The target was a glutaredoxin protein from unclassified Caudoviricetes.

Target sequence: MIKTFYTVYTTSAFECPYCKIALDLLRVYGVDFIVKDINIDAGAREEFLAAGHTKVPQCYREDVLIGGSDKLKEHLRMTLVGAQNEAEIERKTKF

Starting minibinder sequence: SKWSPRAQSKRILKRMLKNGVSKGDALDVFLLFQKTKKFDKILKKVMLANGVGEDELEDPAMREGMKRTMTKEFKKALKAAQ

Structure prediction before any mutation:
């Protein structure tokens, strides 16, 4: 079975607060993800620009665009809570 | 690129030193310069060149993130000049 993974296009060019929020969300939800830094990775920058993006972060689930950190937050809440009742119970009991 | 936070922080330091600002005063002068309209124009150009959207140019969190980075780069450039 192929695991779902996420990709986040970020930048190391400055302290990007929404990039930090996106990464923190992915960590809290415990999903598999990779980071593509458009400042130091020319391939990542080419992908970012070719997709028509002008701002960071840009979040993907596999090959499907989610959007920025606000869209990622809504996506994770709706997808992971609604799809896994045991995961929700475990989260509620780990306060 | 010339619109990176590092490039612009170095440029600002170089101009300050050329204009007679001492190395001991440079950081304080830079922090005051950050309050000017001239710096605001530089900040927005740096932001646009580095993945901040036009709709985010007045966003305090994005502006602060960029200013913090430029201040770190200014301090690095200042240390290298000493």
């Amino acid at each position: 079975m192929i695991k779902t993974f996420y990709t986040v296009y970020t930048t190391s060019a400055f302290e990007c607060p929404y990039c930090k929020i996106a990464l923190d969300l992915l960590r809290v939800y415990g999903v598999d993800f990779i980071v593509k830094d458009i400042n130091i990775d020319a391939g990542a920058r080419e992908e970012f620009l070719a997709a028509g993006h002008t701002k960071v972060p840009q979040c993907y689930r596999e090959d499907v665009l989610i959007g920025g950190s606000d869209k990622l937050k809504e996506h994770l809440r709706m997808t992971l809570v609604g799809a896994q009742n045991e995961a929700e119970i475990e989260r509620k009991t780990k306060f | 690129s010339k619109w990176s936070p590092r490039a612009q922080s170095k440029r600002i330091l170089k101009r300050m030193l050329k204009n007679g600002v001492s190395k001991g005063d440079a950081l304080d002068v830079f922090l005051l310069f950050q309050k000017t309209k001239k710096f605001d124009k530089i900040l927005k150009k740096v932001m646009l060149a580095n993945g901040v959207g036009e709709d985010e140019l007045e966003d305090p969190a994005m502006r602060e993130g960029m200013k913090r980075t430029m201040t770190k780069e200014f301090k690095k450039a200042l240390k290298a000049a000493q």

Every structure and every effect on binding described here was predicted by computer rather than measured.

The first mutant combined N50S, G51Q, A61M and T69V. Binder N50 had rested against target A13, G51 had made a backbone hydrogen bond with target V56, A61 had touched target P17, and T69 had touched target F14 while hydrogen-bonding to the backbone of target E15. After these edits, the binder was predicted to bind far more loosely than the parent sequence, at this point the starting design. It could not be placed reliably on the target. Valine lacks threonine's hydroxyl, which may have mattered, but no edit could be singled out.

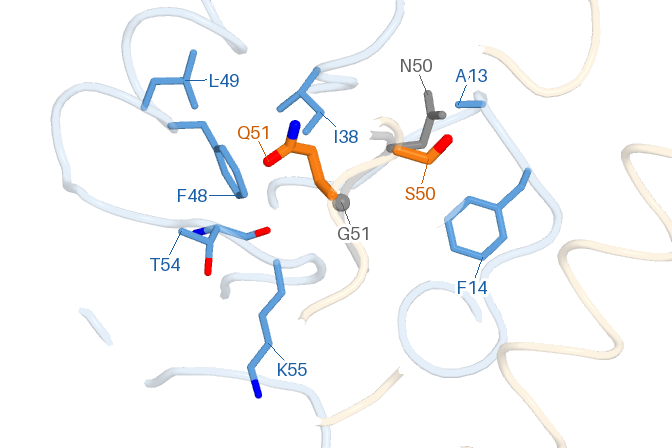
G51Q and N50S overlaid on the parent pose near target A13, F14 and K55, with old side chains gray, new ones orange and target residues blue. Dashes in these pictures mark polar contacts in a single prediction; a bond that most other predictions lack is treated as absent in the text.

The next edits were P5K, V52A, G65A and T69D. Binder V52 had leaned on target F14, and T69 had engaged F14 and E15, while P5 only grazed target A13 and G65 grazed F14 and E15. The parent sequence was expected to remain much the better binder. The mutant had no dependable bound structure. Possibly alanine covered less of the F14 ring, and aspartate was repelled by the acidic E15.

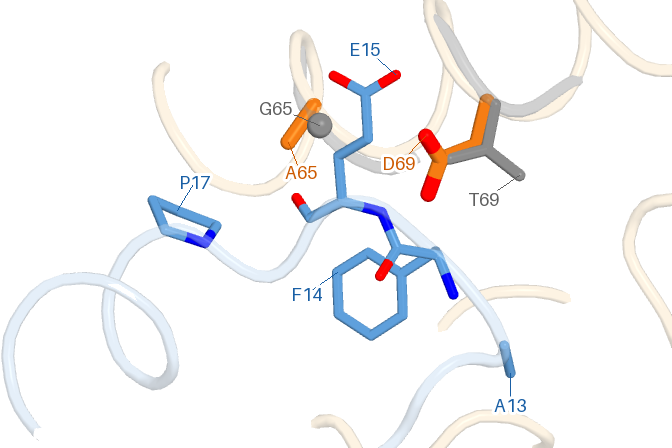
T69D and G65A overlaid on the parent pose beside target A13, F14, E15 and P17.

V52A was then combined with D55H, M62F and G65V. Binder V52 and, faintly, G65 had touched target F14, D55 had formed a salt bridge with target K55, and M62 had lain across target F14, P17 and Y18. Per the model, these edits probably lowered affinity sharply. The binding geometry was uncertain. Histidine removed the negative charge facing K55, and a rigid phenylalanine may have fitted less easily than flexible methionine.

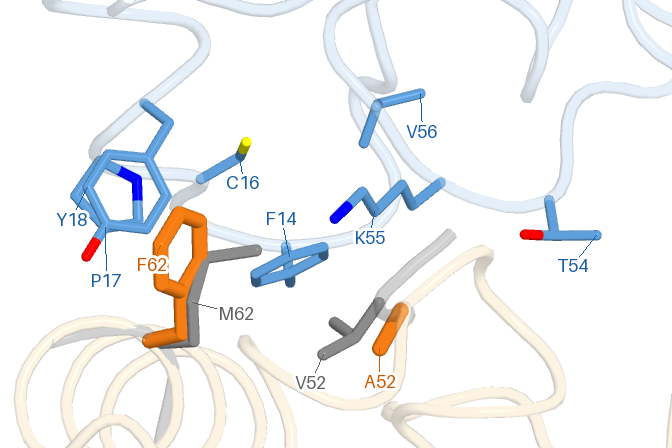
M62F and V52A overlaid on the parent pose near target F14, P17 and Y18.

N50V and D59W replaced the binder residue touching target A13 and an aspartate that had both rested on and hydrogen-bonded to target Y18. Carrying this pair, the modelled complex appeared far less stable than with the parent sequence. No trustworthy arrangement emerged. Both edits put hydrophobic side chains in place of polar ones, and tryptophan could not be expected to reproduce the carboxylate's hydrogen bond.

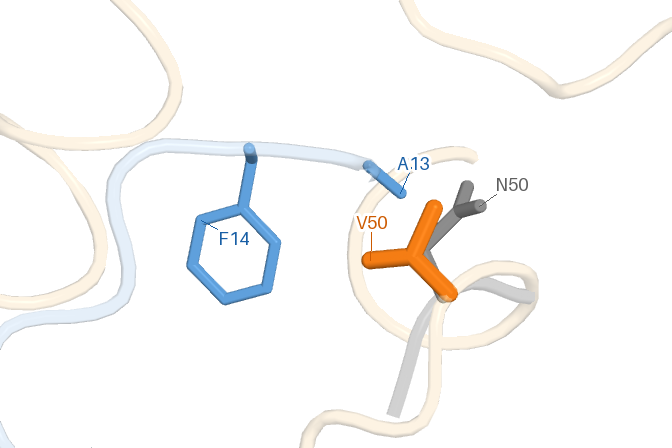
N50V overlaid on the parent pose beside target A13 and F14.

R11K, K23P, L32E and E58D changed binder positions that had no sustained contact with the target. The predicted interface after these edits was plausibly more stable. The new residues also stayed clear of the target, so contacts did not explain the gain, though an indirect effect on the binder's fold or charge was possible. All four edits were carried into the new parent sequence.

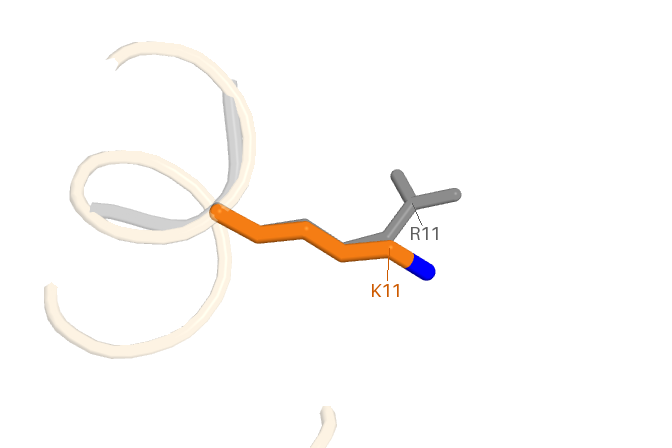
R11K on the binder, with no target residue near enough to be drawn.

The following mutant carried N50V, V52A, A61I and M62H. In the binder, N50 had met target A13, V52 target F14, A61 target P17, and M62 the F14, P17 and Y18 patch. With these edits, the binder likely bound much more weakly in the prediction. Its position on the target was unresolved. A shorter side chain at 52 and a more polar one at 62 may have left that hydrophobic patch poorly covered.

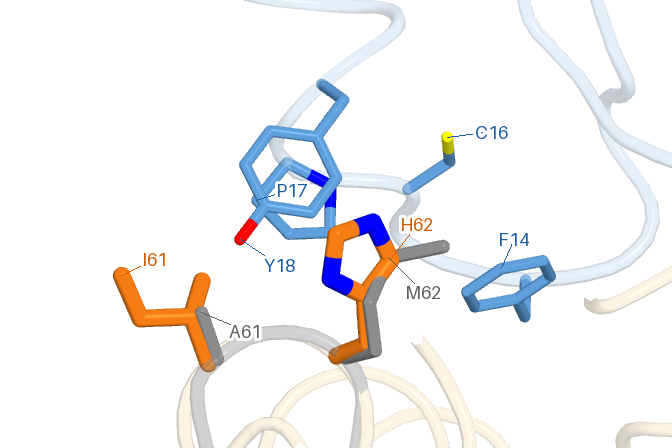
M62H and A61I overlaid on the parent pose near target F14, C16, P17 and Y18.

N50Q and D55A altered the binder's contact with target A13 and its salt bridge to target K55. The parent sequence was computed to outperform this mutant by a wide margin. The model settled on no clear binding mode. Alanine could not pair with the lysine, and glutamine may have been too long for position 50, but their effects were not separated.

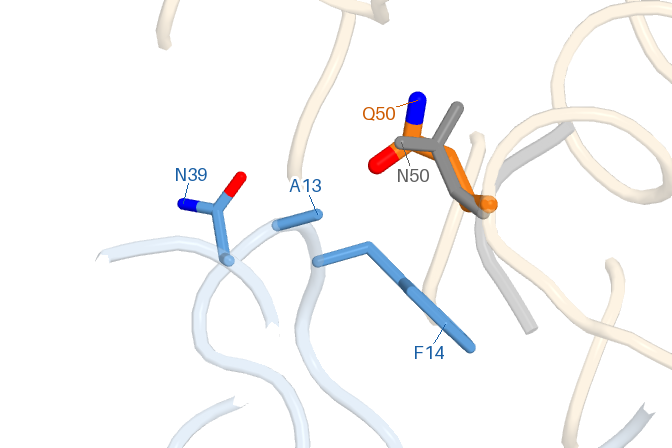
N50Q overlaid on the parent pose beside target A13, F14 and N39.

D25N and G51E came next. Binder D25 had made no lasting target contact, and G51 had offered only its backbone hydrogen bond to target V56. According to the model, the pair probably lowered affinity. E51 kept that bond, reached target I38, F48, T54, K55 and V56, and formed a salt bridge with target R45. Elsewhere, a salt bridge that the parent sequence made between binder R68 and target E15 disappeared. That loss, or the cost of placing a charge among hydrophobic side chains, may have outweighed the added contacts.

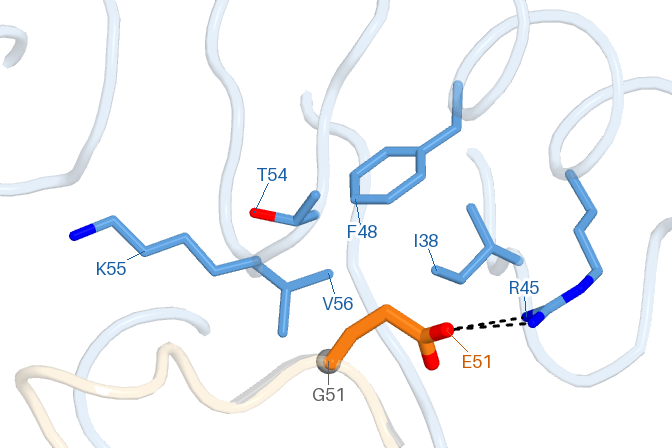
G51E among target I38, R45, F48, T54, K55 and V56.

P5T and M66R changed a binder proline that skimmed target A13 and a methionine seated against target F14. With both in place, the predicted complex appeared much less stable. The mutant could not be positioned with any certainty. A charged arginine was perhaps a poor substitute in the hydrophobic surroundings of F14, although P5T could also have contributed.

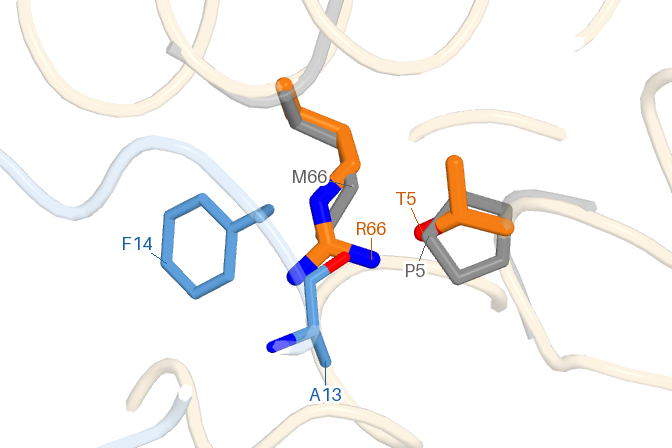
M66R and P5T overlaid on the parent pose near target A13 and F14.

Another mutant joined P5Y, G53D, A61L and T69D. Binder P5 and G53 had only brushed target A13 and K55, respectively, while A61 had touched target P17 and T69 had held target F14 and the E15 backbone. The resulting interface was predicted to be far less stable. No reliable complex was obtained. Aspartate again stood near the negative E15, and leucine may have crowded P17.

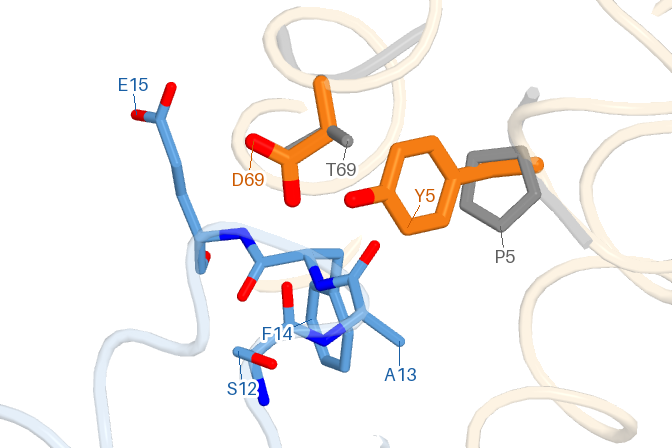
T69D and P5Y overlaid on the parent pose beside target S12, A13, F14 and E15.

T69S and K72Y addressed target E15 from two binder positions, where T69 had bonded to its backbone and touched target F14, and K72 had formed a salt bridge with its side chain. After the edits, the binder was expected to bind more loosely. S69 preserved both of threonine's interactions, whereas Y72 made no consistent target contact. The missing charge pair was therefore the likelier cause, though neither edit was tested alone.

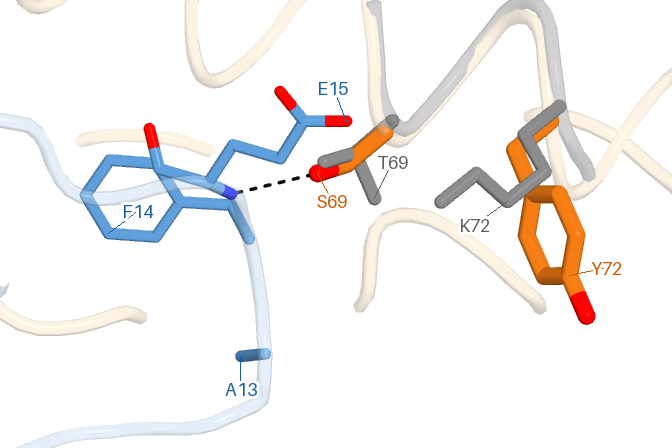
T69S and K72Y near target A13, F14 and E15.

N50D and G65S changed the binder residue against target A13 and the glycine that lightly touched target F14 and E15. The parent sequence remained by far the better predicted binder. D50 still touched A13, and S65 gained a hydrogen bond to the E15 backbone. However, binder T69 lost its own bond to that backbone, and binder A61 left target P17. Serine may have competed with T69 and nudged their shared helix out of place.

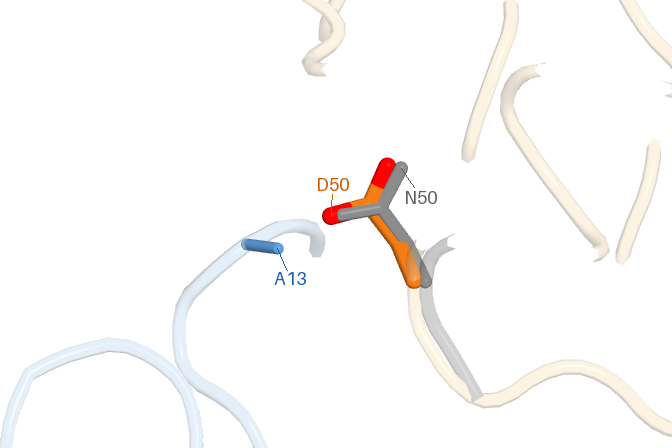
N50D beside target A13.

The edits N50L, R68K, T69V and K72L followed. Binder N50 had touched target A13, R68 and K72 had made salt bridges with target E15, and T69 had contacted target F14 and the E15 backbone. In the model, this set probably reduced affinity greatly. The bound structure was too uncertain to interpret. Removing both the hydroxyl at 69 and the charge at 72 plausibly deprived E15 of much of its polar support.

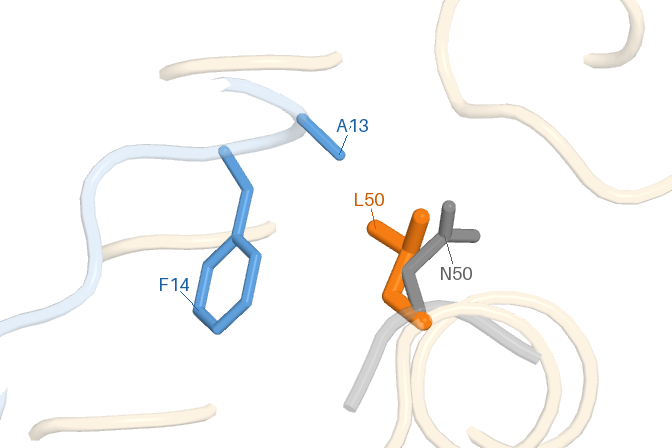
N50L overlaid on the parent pose beside target A13 and F14.

E56K and M62L replaced a binder glutamate at the fringe of target Y18 and K55, and the methionine spanning target F14, P17 and Y18. Carrying them, the computed complex appeared far less stable. The model gave no convincing placement. The new lysine may have repelled K55, and branched leucine may have followed the hydrophobic surface less well than methionine.

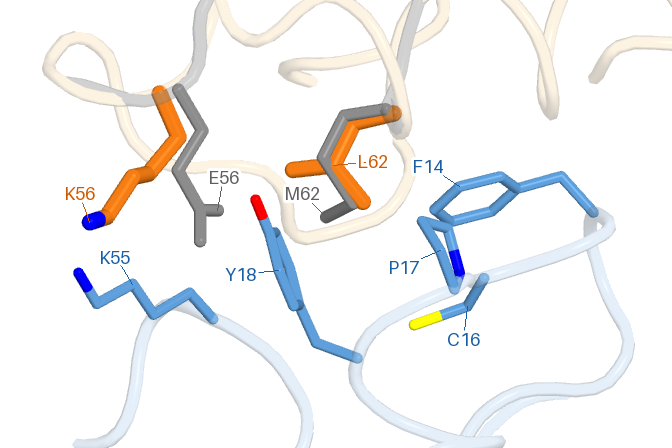
M62L and E56K overlaid on the parent pose near target F14, P17, Y18 and K55.

E56R was paired with M66I. Binder E56 had only just reached target Y18 and K55, and M66 had pressed against target F14. The modelled interface after these edits was plausibly much less stable. R56 rested on Y18 and I66 still touched F14, so the contacts offered little explanation. Losing a negative charge near K55, or changing the side-chain shape against F14, might have been responsible.

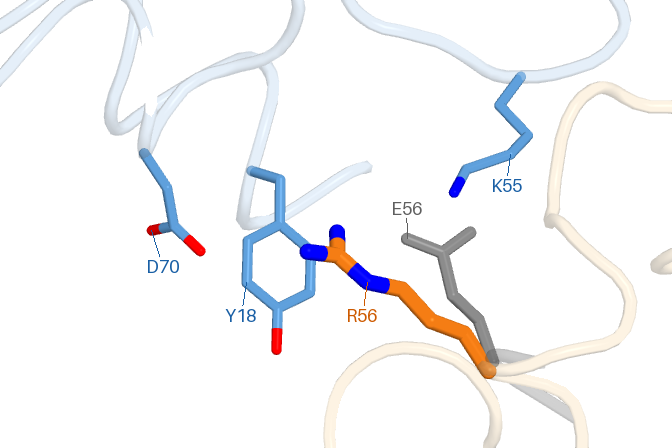
E56R near target Y18, K55 and D70.

E56Y and A61P changed the same peripheral binder glutamate near target Y18 and K55, along with the alanine against target P17. After this pair, the binder was predicted to hold the target far more loosely. Y56 lay against Y18 and K55, P61 kept the P17 contact, and binder M62 additionally reached target C16. These contacts did not account for the drop. The negative charge at 56 was again gone, and proline may have strained its helix.

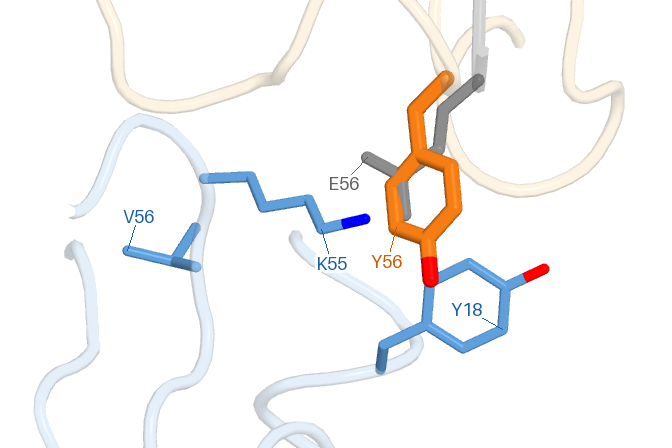
E56Y beside target Y18, K55 and V56.

A further mutant carried D55V, E56F, G65Y and T69N. Binder D55 had paired with target K55, E56 had brushed K55 and target Y18, G65 had brushed target F14 and E15, and T69 had engaged both more firmly. The parent sequence was expected to bind far better. The mutant's orientation remained undetermined. Both acids near K55 were removed, and tyrosine may have been too bulky for the space left by glycine.

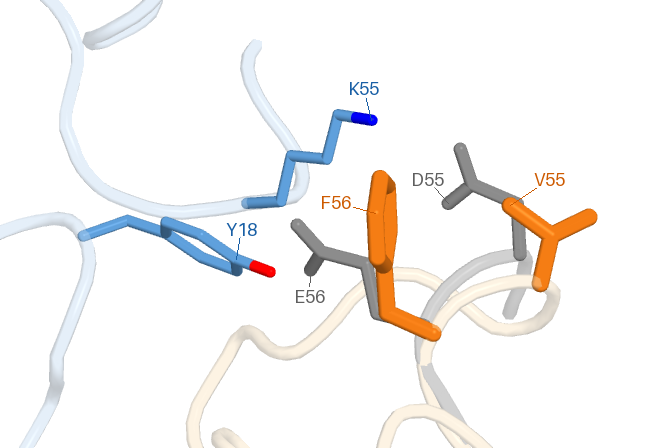
E56F and D55V overlaid on the parent pose near target Y18 and K55.

M16L and G51F changed a binder methionine with no persistent target contact and the glycine whose backbone bonded to target V56. Per the model, these edits probably boosted affinity. F51 retained the backbone bond and nestled against target I38, R45, F48, L49, T54, K55 and V56, while L16 stayed out of contact. The ring likely filled a partly hydrophobic pocket that glycine had left vacant, without bringing in a charge as glutamate had. M16L could have helped indirectly, and both edits entered the parent sequence.

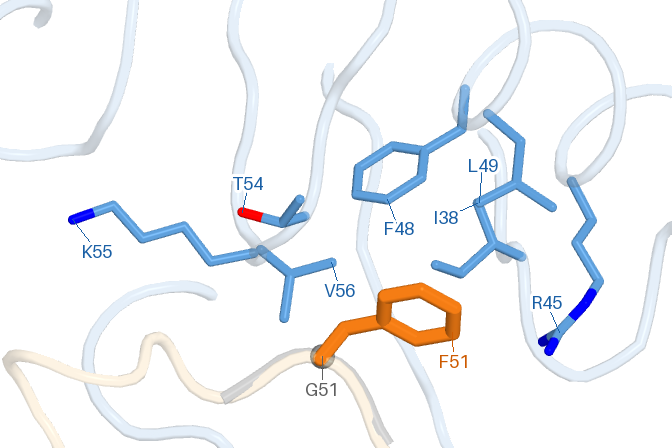
G51F among target I38, R45, F48, L49, T54, K55 and V56.

F51Y was combined with D55A, E56A and T69I. Binder F51 had occupied the pocket beside target V56, D55 had paired with target K55, E56 had skimmed K55 and target Y18, and T69 had engaged target F14 and E15. With these edits, the predicted complex appeared far less stable. No credible bound structure resulted. Since both acids and the threonine hydroxyl were removed as well, the loss could not be pinned on tyrosine.

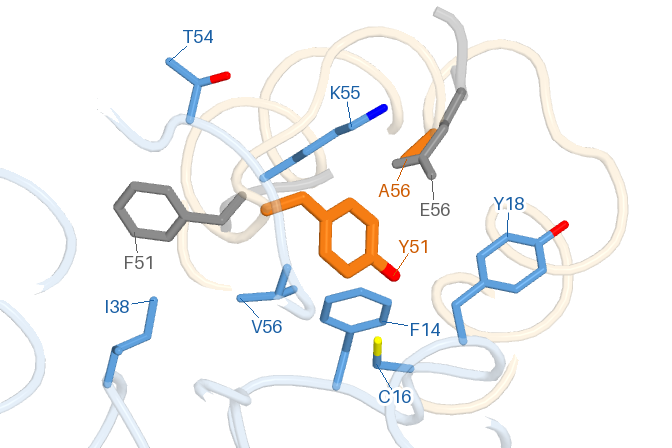
F51Y and E56A overlaid on the parent pose near target Y18, I38, K55 and V56.

The best design carried R11K, M16L, K23P, L32E, G51F and E58D. It was predicted to bind far better than the starting design, with a confidently modelled interface.

Final sequence: SKWSPRAQSKKILKRLLKNGVSPGDALDVFLEFQKTKKFDKILKKVMLANFVGEDELDDPAMREGMKRTMTKEFKKALKAAQ

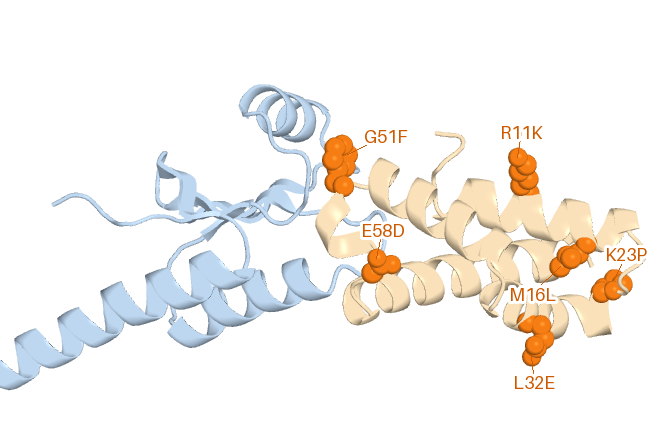
The whole final complex, with the target pale blue, the binder pale orange and side chains differing from the start as orange spheres.

For this target, the predictions favored a phenylalanine at binder position 51, filling the pocket lined by target I38, F48, L49 and V56 while keeping the backbone bond to V56. They also favored hydrophobic cover for target F14, P17 and Y18, supplied by binder V52, A61, M62 and M66, with little room apparent at G65. Around this core, the preferred design kept binder N50 against target A13, D55 paired with target K55 and E56 nearby, and D59 hydrogen-bonded to target Y18. Target E15 was best served by a small hydroxyl side chain at binder 69 and positive residues at 68 and 72.

The predictions disfavored mutants that put a charge at binder 51, 66 or 69, enlarged 61 or 65, replaced N50 or either interface methionine, or removed the partners of target E15 and K55. Because edits always came in groups, these preferences remained inferences, and added contacts alone did not guarantee better predicted binding.